Client: My target is a DUF4404 family protein from Methylothermaceae. Its mostly helical site mixes greasy side chains with acidic ones. How does a nanobody cover the first kind without stranding the second away from water?

Consultant: In general, by matching nonpolar surfaces and giving buried polar groups a partner. The structures and binding outcomes here are computational estimates, and none has been measured.

Client: The target sequence is MSEESKRRLSEGLARLQAELENLEADEATRQRLGDLARRVERQLEAGGEESHDSLLKELEAELLRFEVEHPRLTAILNDIMVALANMGI

The starting nanobody is QVQLVESGGGLVQAGGSLRLSCAASGRTFRYYAMGWFRQAPGKERESVAAITSIRGTTHYADSVKGRFTISRDNSKNTVYLQMNSLKPEDTAVYYCAAGLGATLSSPSEAKYWGQGTQVTVSS

The predicted pose of the binder on its target:
């Protein structure tokens, strides 16, 4: 198991949380991304019962909304998804 | 840890076509933006084409627009570069690259590189 993947996920989560404070988006979008950040955090701490596939699919859905419009958020979300995929199975 | 291996390079006459392939290892391929760079002797490595991870949005250098097409197949972990109407100035080593974020417009944005495949266009 990868301490490197956990570190990468933790660093990605911190960057996501910081980016959300500056994000130009409506309240519903901010809440969805905030909820995703909390779900990522639970994966770090509890070894979560949530399927990595479910969380990955929702992260992908957000990228469809932002991929070229928010390059920093895109890089952050992609890094989180890579870390989750490397931890998951 | 993504490994990238290019294939499909070779010698072709001007006006001809080649299709490059880049096979990627690992289960995280679909989360990377992918691109092709090239480097001619004595020149700096330059971006040729890129494709984003989720939307598949493409970007091309002006010198290849209308002639080259990048595509990806996530089920095969493969990126392609279709090169049509080739010119002698397209002669270079072509590199597959992977990076995070939306663009691969400079070499510093790439995290992983292939070894390269030679494309030589004769007049």
């Amino acid at each position: 198991m990868s301490e490197e993947s956990k570190r990468r996920l933790s660093e990605g989560l911190a960057r996501l949380q910081a980016e959300l404070e500056n994000l130009e988006a409506d309240e519903a979008t901010r809440q969805r991304l905030g909820d995703l950040a909390r779900r990522v955090e639970r994966q770090l701490e509890a070894g979560g019962e949530e399927s990595h596939d479910s969380l990955l699919k929702e992260l992908e859905a957000e990228l469809l909304r932002f991929e070229v419009e928010h390059p920093r958020l895109t890089a952050i979300l992609n890094d989180i998804m890579v870390a989750l995929a490397n931890m998951g199975i | 840890q993504v490994q990238l291996v290019e294939s499909g390079g070779g010698l072709v006459q001007a006006g001809g076509s080649l299709r490059l392939s880049c096979a990627a290892s690992g289960r995280t391929f679909r989360y990377y933006a992918m691109g092709w760079f090239r480097q001619a002797p004595g020149k700096e490595r330059e971006s040729v084409a890129a494709i984003t991870s989720i939307r598949g949005t493409t970007h091309y250098a002006d010198s290849v627009k209308g002639r080259f097409t990048i595509s990806r197949d996530n089920s095969k972990n493969t990126v392609y570069l279709q090169m049509n109407s080739l010119k002698p100035e397209d002669t270079a080593v072509y590199y597959c690259a992977a990076g995070l974020g939306a663009t691969l417009s400079s070499p510093s944005e790439a995290k992983y590189w292939g070894q390269g495949t030679q494309v030589t266009v004769s007049s």

Consultant: Numbering runs sequentially along each chain, with no antibody scheme. Every swap is in the nanobody, and each mutant is compared with the parent sequence, meaning the best so far. At the outset, CDR1 lies near the target's E60 and V82, CDR2 around its E67, and CDR3 against its N78 and D79.

Client: Y32W+R55Y: keep or toss, binding-wise?

Consultant: Toss; predicted binding worsens sharply. In the parent, Y32 touches the target's V82, while R55 hydrogen-bonds to the target backbone at L64 and R65 and forms a salt bridge with its E69. The mutant has no reliable pose. Tyrosine cannot replace that charge, though the bulkier tryptophan may also matter.

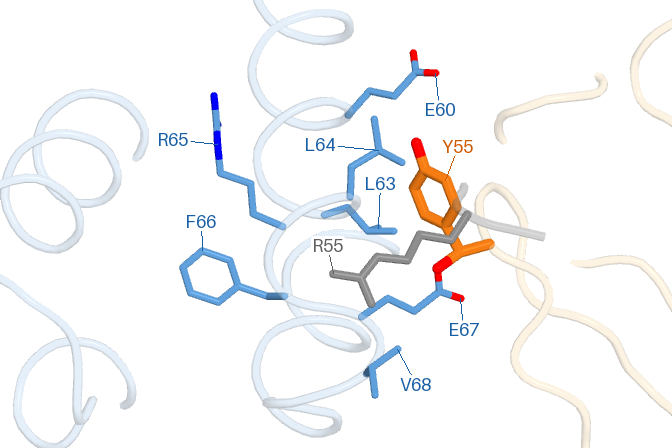
R55Y near the target's L64, R65 and E67, with the old side chain gray, the new one orange and target residues blue. Each close-up shows one of several predicted models, with close polar atoms joined by dashes; the text counts only contacts that most of the models share.

Client: Does A33I+L100V strengthen or weaken the complex with the target?

Consultant: It is predicted to strengthen it, so this becomes the parent sequence. In CDR3, V100 keeps leucine's contacts with the target's N78 and D79 and adds A75, while the binder's G101 gains a backbone hydrogen bond to N78. The shorter side chain may let the loop settle closer. Position 33 makes no steady target contact either way, but could help indirectly.

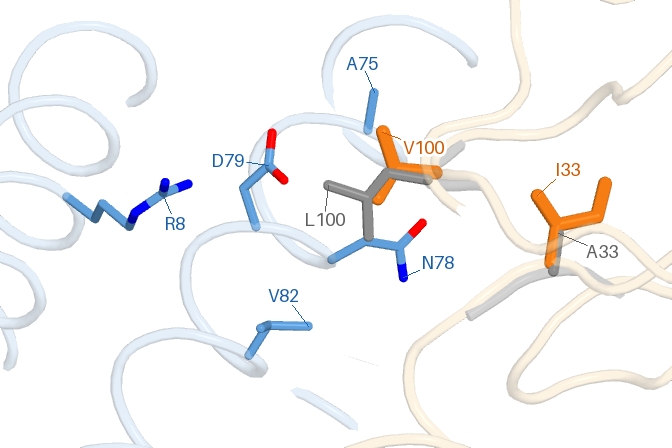
L100V and A33I with the target's A75, N78 and D79.

Client: Does Y31F+V100S strengthen the binder's hold?

Consultant: No, modelled binding gets weaker. Y31 lies against the target's L56, E60, M81 and A85; phenylalanine loses E60 and picks up V82. S100 hydrogen-bonds to the target's D79 but gives up valine's close fit against N78 and D79. Either loss could be responsible.

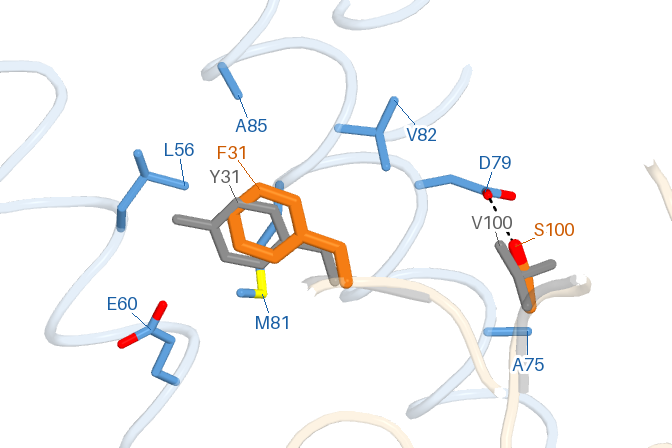
Y31F and V100S with the target's L56, E60, A75, D79 and M81.

Client: Should I expect R30I+V100S to boost binding?

Consultant: No, expect a decline. R30 in CDR1 forms a salt bridge with the target's E60, whereas isoleucine finds no lasting contact. Serine again trades packing for a hydrogen bond to the target's D79, a possible cost shared with the previous mutant.

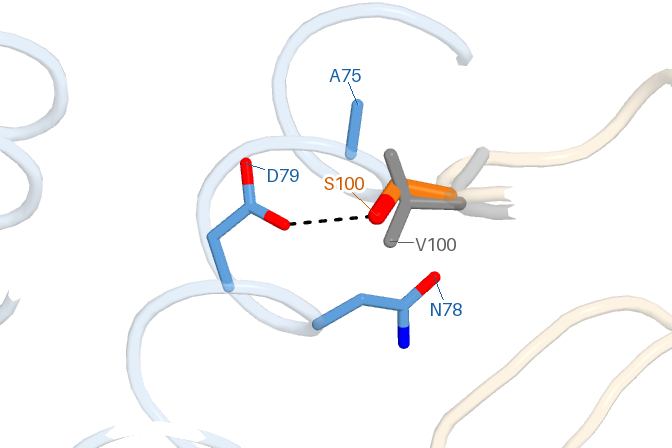
V100S beside the target's A75, N78 and D79.

Client: T28A+K111R: keep or toss?

Consultant: Keep; computed binding improves, giving a new parent sequence. Position 28 touches the target's V82 as either residue. K111 in CDR3 only grazes the target's D79, but arginine forms a salt bridge with it, despite the like charges of the target's R8 and R15 nearby. That bridge plausibly helps, although alanine may contribute. In this parent, the binder's Y31 also hydrogen-bonds to E60.

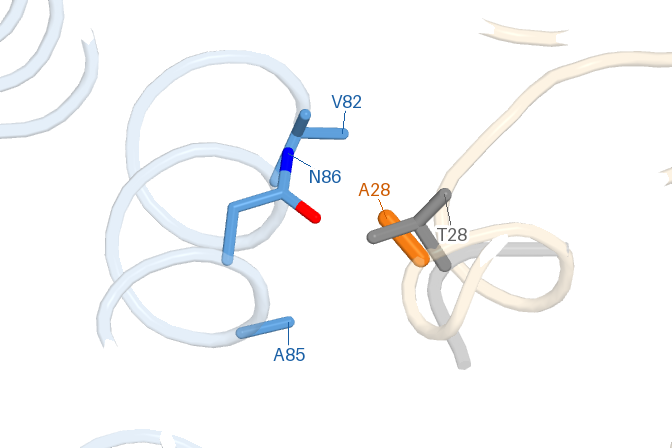
T28A near the target's V82, A85 and N86.

Client: Does R27F+Y31F strengthen or weaken the complex?

Consultant: It weakens it greatly in the prediction, leaving no trustworthy pose. R27 in CDR1 rests against the target's A85 in the parent. Phenylalanine there removes a positive charge, and at 31 it removes the hydroxyl available to the target's E60. Both changes may hurt at an acidic site.

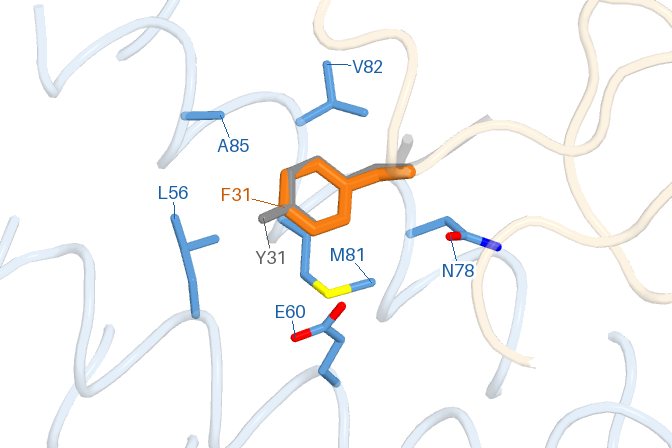
Y31F among the target's L56, E60, M81 and A85.

Client: Does Y31F+I54T tighten the grip on the target?

Consultant: No, predicted binding gets much weaker, and the docking is uncertain. The parent's I54 in CDR2 nestles against the target's E60, L63 and L64. Threonine offers those leucines less nonpolar surface, which may compound the missing hydroxyl at 31.

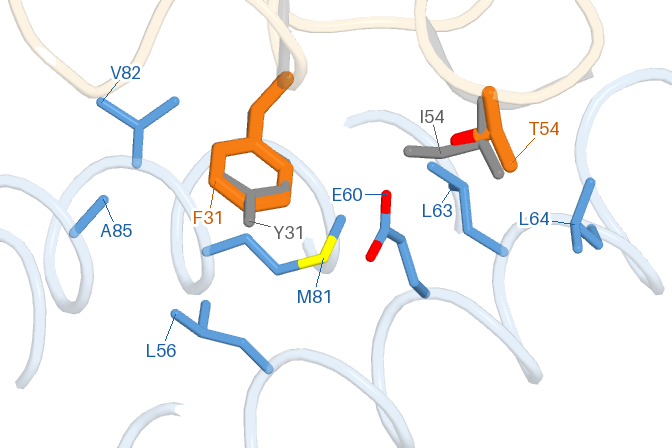
Y31F and I54T near the target's E60, L63, L64 and M81.

Client: Should I expect a boost from Y31G+I54N?

Consultant: No, expect a steep decline, with no dependable pose. Glycine removes the ring that covers the target's L56 and M81, and asparagine puts a polar amide where isoleucine meets the target's leucines. Both probably sacrifice hydrophobic contact.

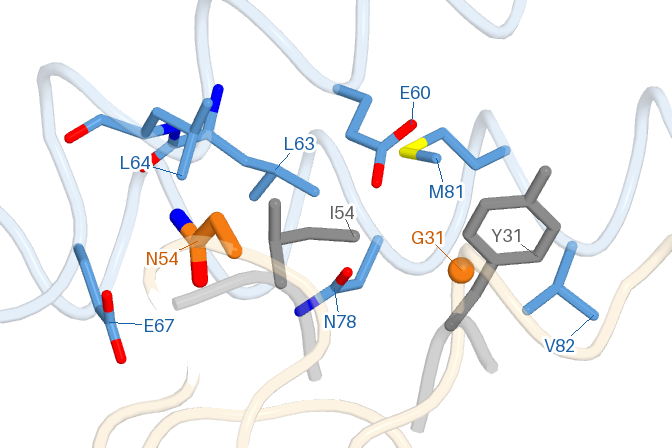
Y31G and I54N near the target's E60, L63, L64 and M81.

Client: Is Y31K+T52E one to keep or toss?

Consultant: Toss; modelled binding is far worse, and the binder cannot be placed with confidence. The parent's T52 hydrogen-bonds to the target's E67, so glutamate would probably set acid against acid. Lysine at 31 also lacks tyrosine's broad, flat surface.

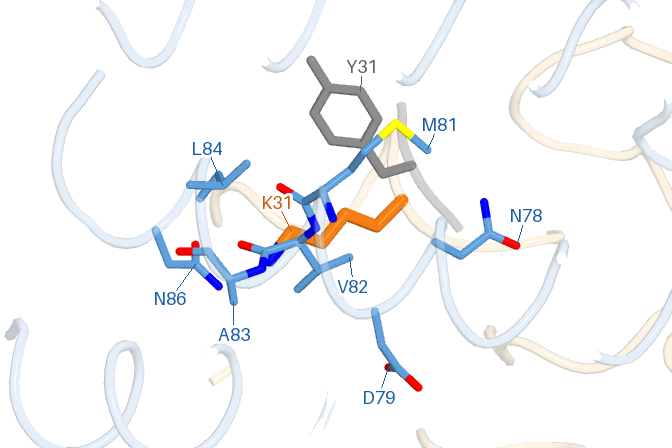
Y31K, laid onto the earlier design's pose, near the target's N78, M81 and V82.

Client: Is the complex stronger or weaker with Y31F+I54Y?

Consultant: Much weaker, by prediction, with no convincing pose. Tyrosine may be too large for the spot isoleucine fills beside the target's L63 and L64. Position 31 again lacks its hydroxyl, so I cannot separate the effects.

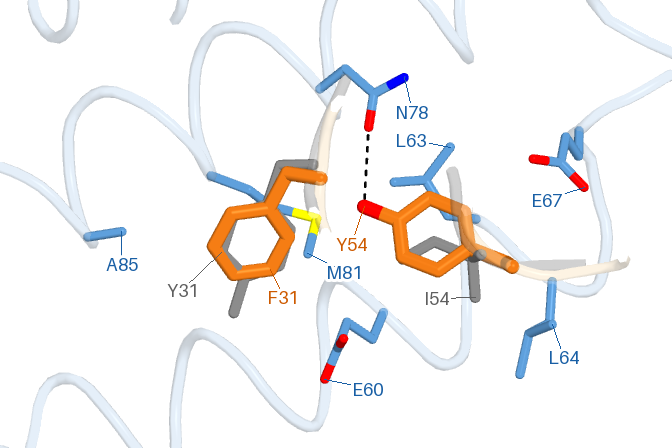
Y31F and I54Y near the target's E60, L63, L64 and M81.

Client: Does Y31S+V100I strengthen the hold?

Consultant: No, computed binding falls a long way, and the pose is unresolved. Serine has a hydroxyl but neither tyrosine's reach toward the target's E60 nor its ring. Isoleucine adds bulk where valine meets the target's A75, N78 and D79, though the loss at 31 might suffice alone.

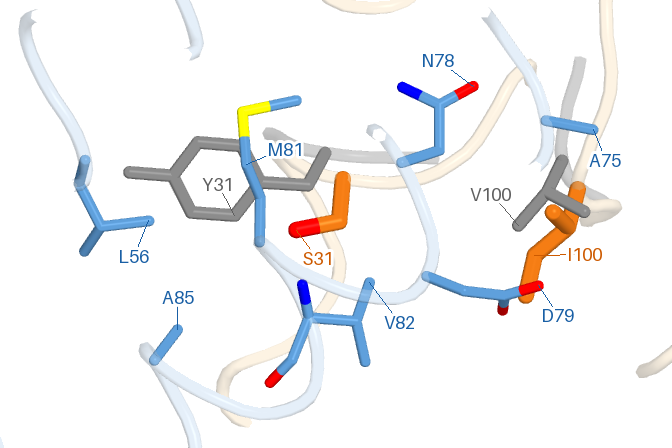
Y31S and V100I, laid onto the earlier design's pose, near the target's L56, A75, N78 and M81.

Client: Is A28T+I54L likely to boost binding?

Consultant: No, expect a decline. The restored threonine still touches the target's V82. Leucine keeps isoleucine's contacts with the target's E60, L63 and L64, plus the backbone hydrogen bond to E67. The contacts do not explain this result.

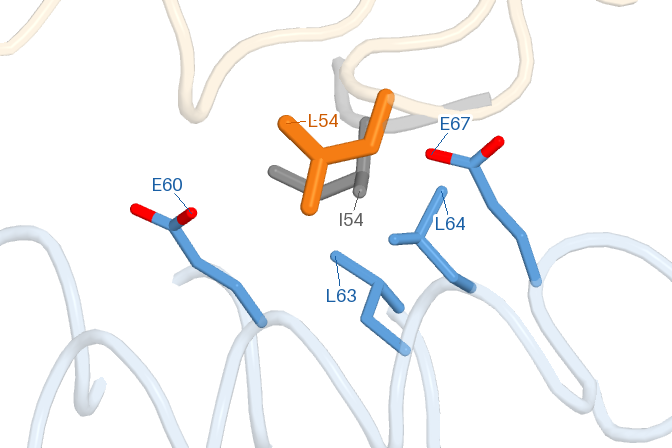
I54L beside the target's E60, L63, L64 and E67.

Client: A28W+T52Y: keep or toss?

Consultant: Toss; predicted binding drops heavily, and no pose is credible. Large rings replace small residues that sit directly against the target, A28 at V82 and T52 at E67. Crowding at either spot is a reasonable guess.

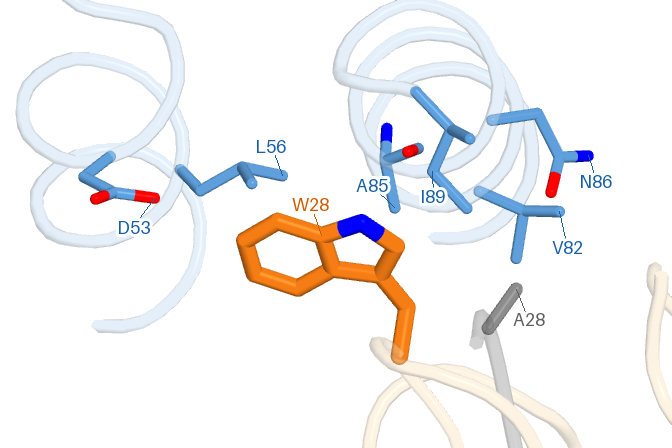
A28W near the target's V82, A85 and N86.

Client: Does A28T+R111Q strengthen or weaken the complex?

Consultant: It weakens the modelled complex. Position 28 keeps its contact with the target's V82. Glutamine hydrogen-bonds to the target's R8 and removes the like-charge pairing, but forfeits the D79 salt bridge. The binder's Y31 also loses its hydrogen bond to E60. The bridge may be worth the repulsion, though threonine could share the blame.

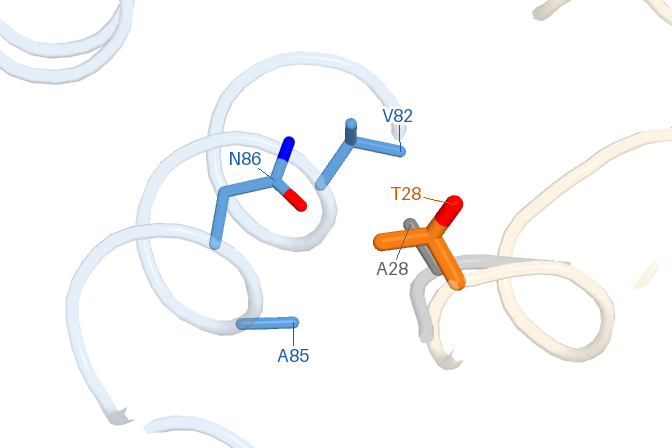
A28T beside the target's V82, A85 and N86.

Client: Does Y32F+V100T make the binder hold on better?

Consultant: No, predicted binding gets much weaker. F32 still touches the target's V82. T100 hydrogen-bonds to the target's D79 and, through backbone, to N78, but loses A75. The binder's A102 gains contact with the target's T74, yet its Y31 and G101 lose their backbone bonds to N78, and its T57 leaves the target's V68. As with serine, a new hydrogen bond at 100 seems not to pay, although Y32F may matter too.

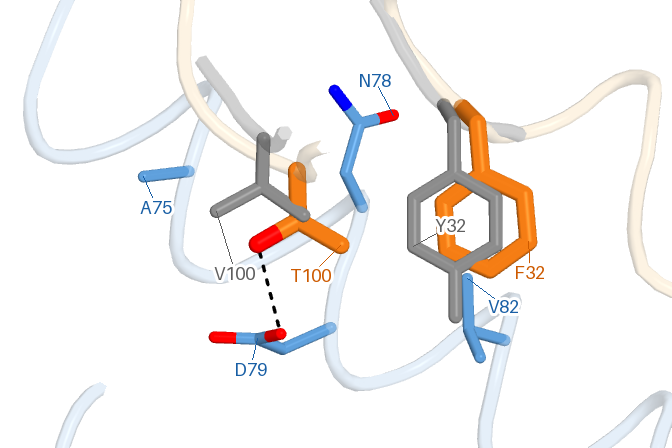
V100T and Y32F with the target's A75, N78, D79 and V82.

Client: Should I expect R27G+T52D to boost binding?

Consultant: No, expect a large decline, with the pose in doubt. Glycine removes the side chain beside the target's A85. Aspartate, like glutamate earlier, probably repels the target's E67 where threonine offers a hydrogen bond.

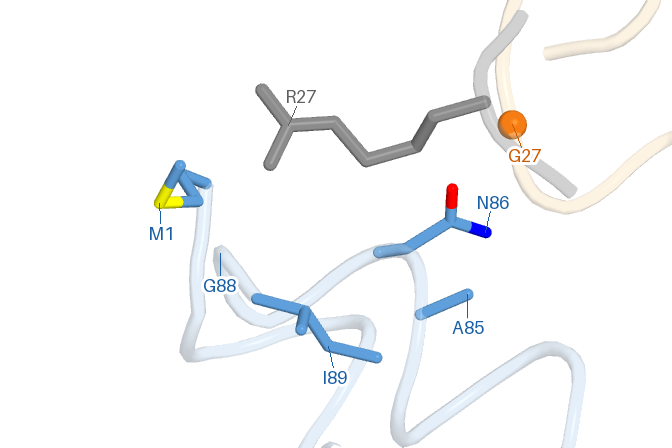
R27G, laid onto the earlier design's pose, near the target's A85, N86 and G88.

Client: Keep or toss R27Q+S53I?

Consultant: Toss; computed binding is far poorer, with no secure placement. Glutamine removes the charge near the target's A85. The parent's S53 in CDR2 hydrogen-bonds to the target's E67 and N78. Isoleucine's side chain cannot do that and needs more room, so the cause is ambiguous.

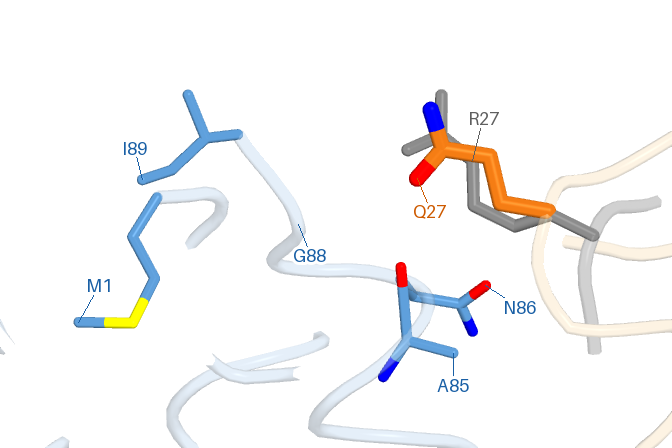
R27Q near the target's A85, N86 and G88.

Client: Does S53A+T103S strengthen or weaken the complex?

Consultant: It strengthens it in the prediction, and both swaps carry forward. A53 keeps the backbone hydrogen bond to the target's E67 while dropping serine's side-chain bonds to E67 and N78. Position 103 in CDR3 has no steady target contact before or after. The contacts do not explain the gain, but serine's hydroxyl looks dispensable, suggesting that any harm from S53I comes from bulk.

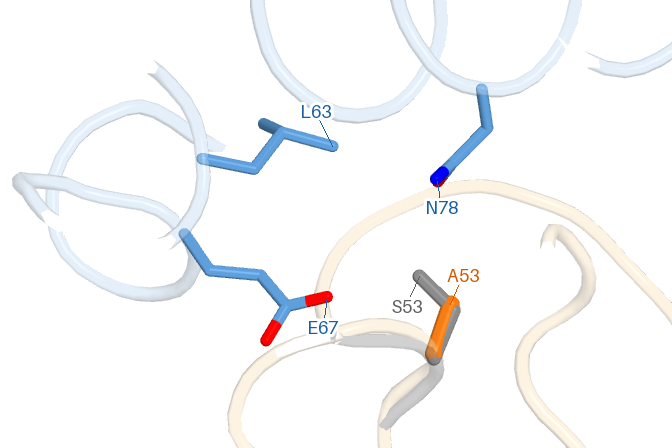
S53A beside the target's L63, E67 and N78.

Client: Which design is best overall?

Consultant: That last mutant, carrying T28A+A33I+S53A+L100V+T103S+K111R. It has a confidently modelled interface and is predicted to bind far better than the start.

Its sequence is QVQLVESGGGLVQAGGSLRLSCAASGRAFRYYIMGWFRQAPGKERESVAAITAIRGTTHYADSVKGRFTISRDNSKNTVYLQMNSLKPEDTAVYYCAAGVGASLSSPSEARYWGQGTQVTVSS

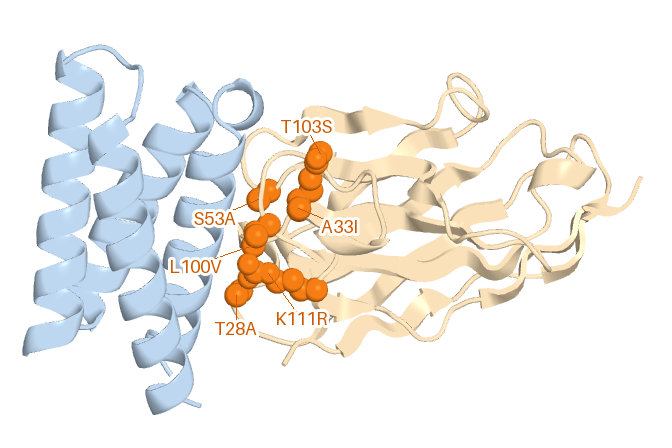
The final complex, with the target pale blue, the binder pale orange and side chains that differ from the start as orange spheres.

Client: So what does this target want from a binder?

Consultant: The predictions favor nonpolar cover for its greasy patches and partners for its acids. The binder's Y31 spans the target's L56, M81 and A85 while hydrogen-bonding to E60, and its I54 covers L63 and L64. The binder's R30, R55 and R111 pair with the target's E60, E69 and D79, respectively. The target's E67 takes hydrogen bonds from T52 and the CDR2 backbone, and its N78 from the backbone of Y31 and G101.

Elsewhere they favor compact, nonpolar binder residues: alanine at 28 beside Y32 on the target's V82, alanine at 53, and valine at 100. They disfavor acids at 52, bulk at 28, 52 and 53, hydroxyls at 100, and replacing R27, Y31, Y32, I54 or the bridging arginines. Since every swap comes paired with another, these preferences are inferences, best supported where several mutants agree.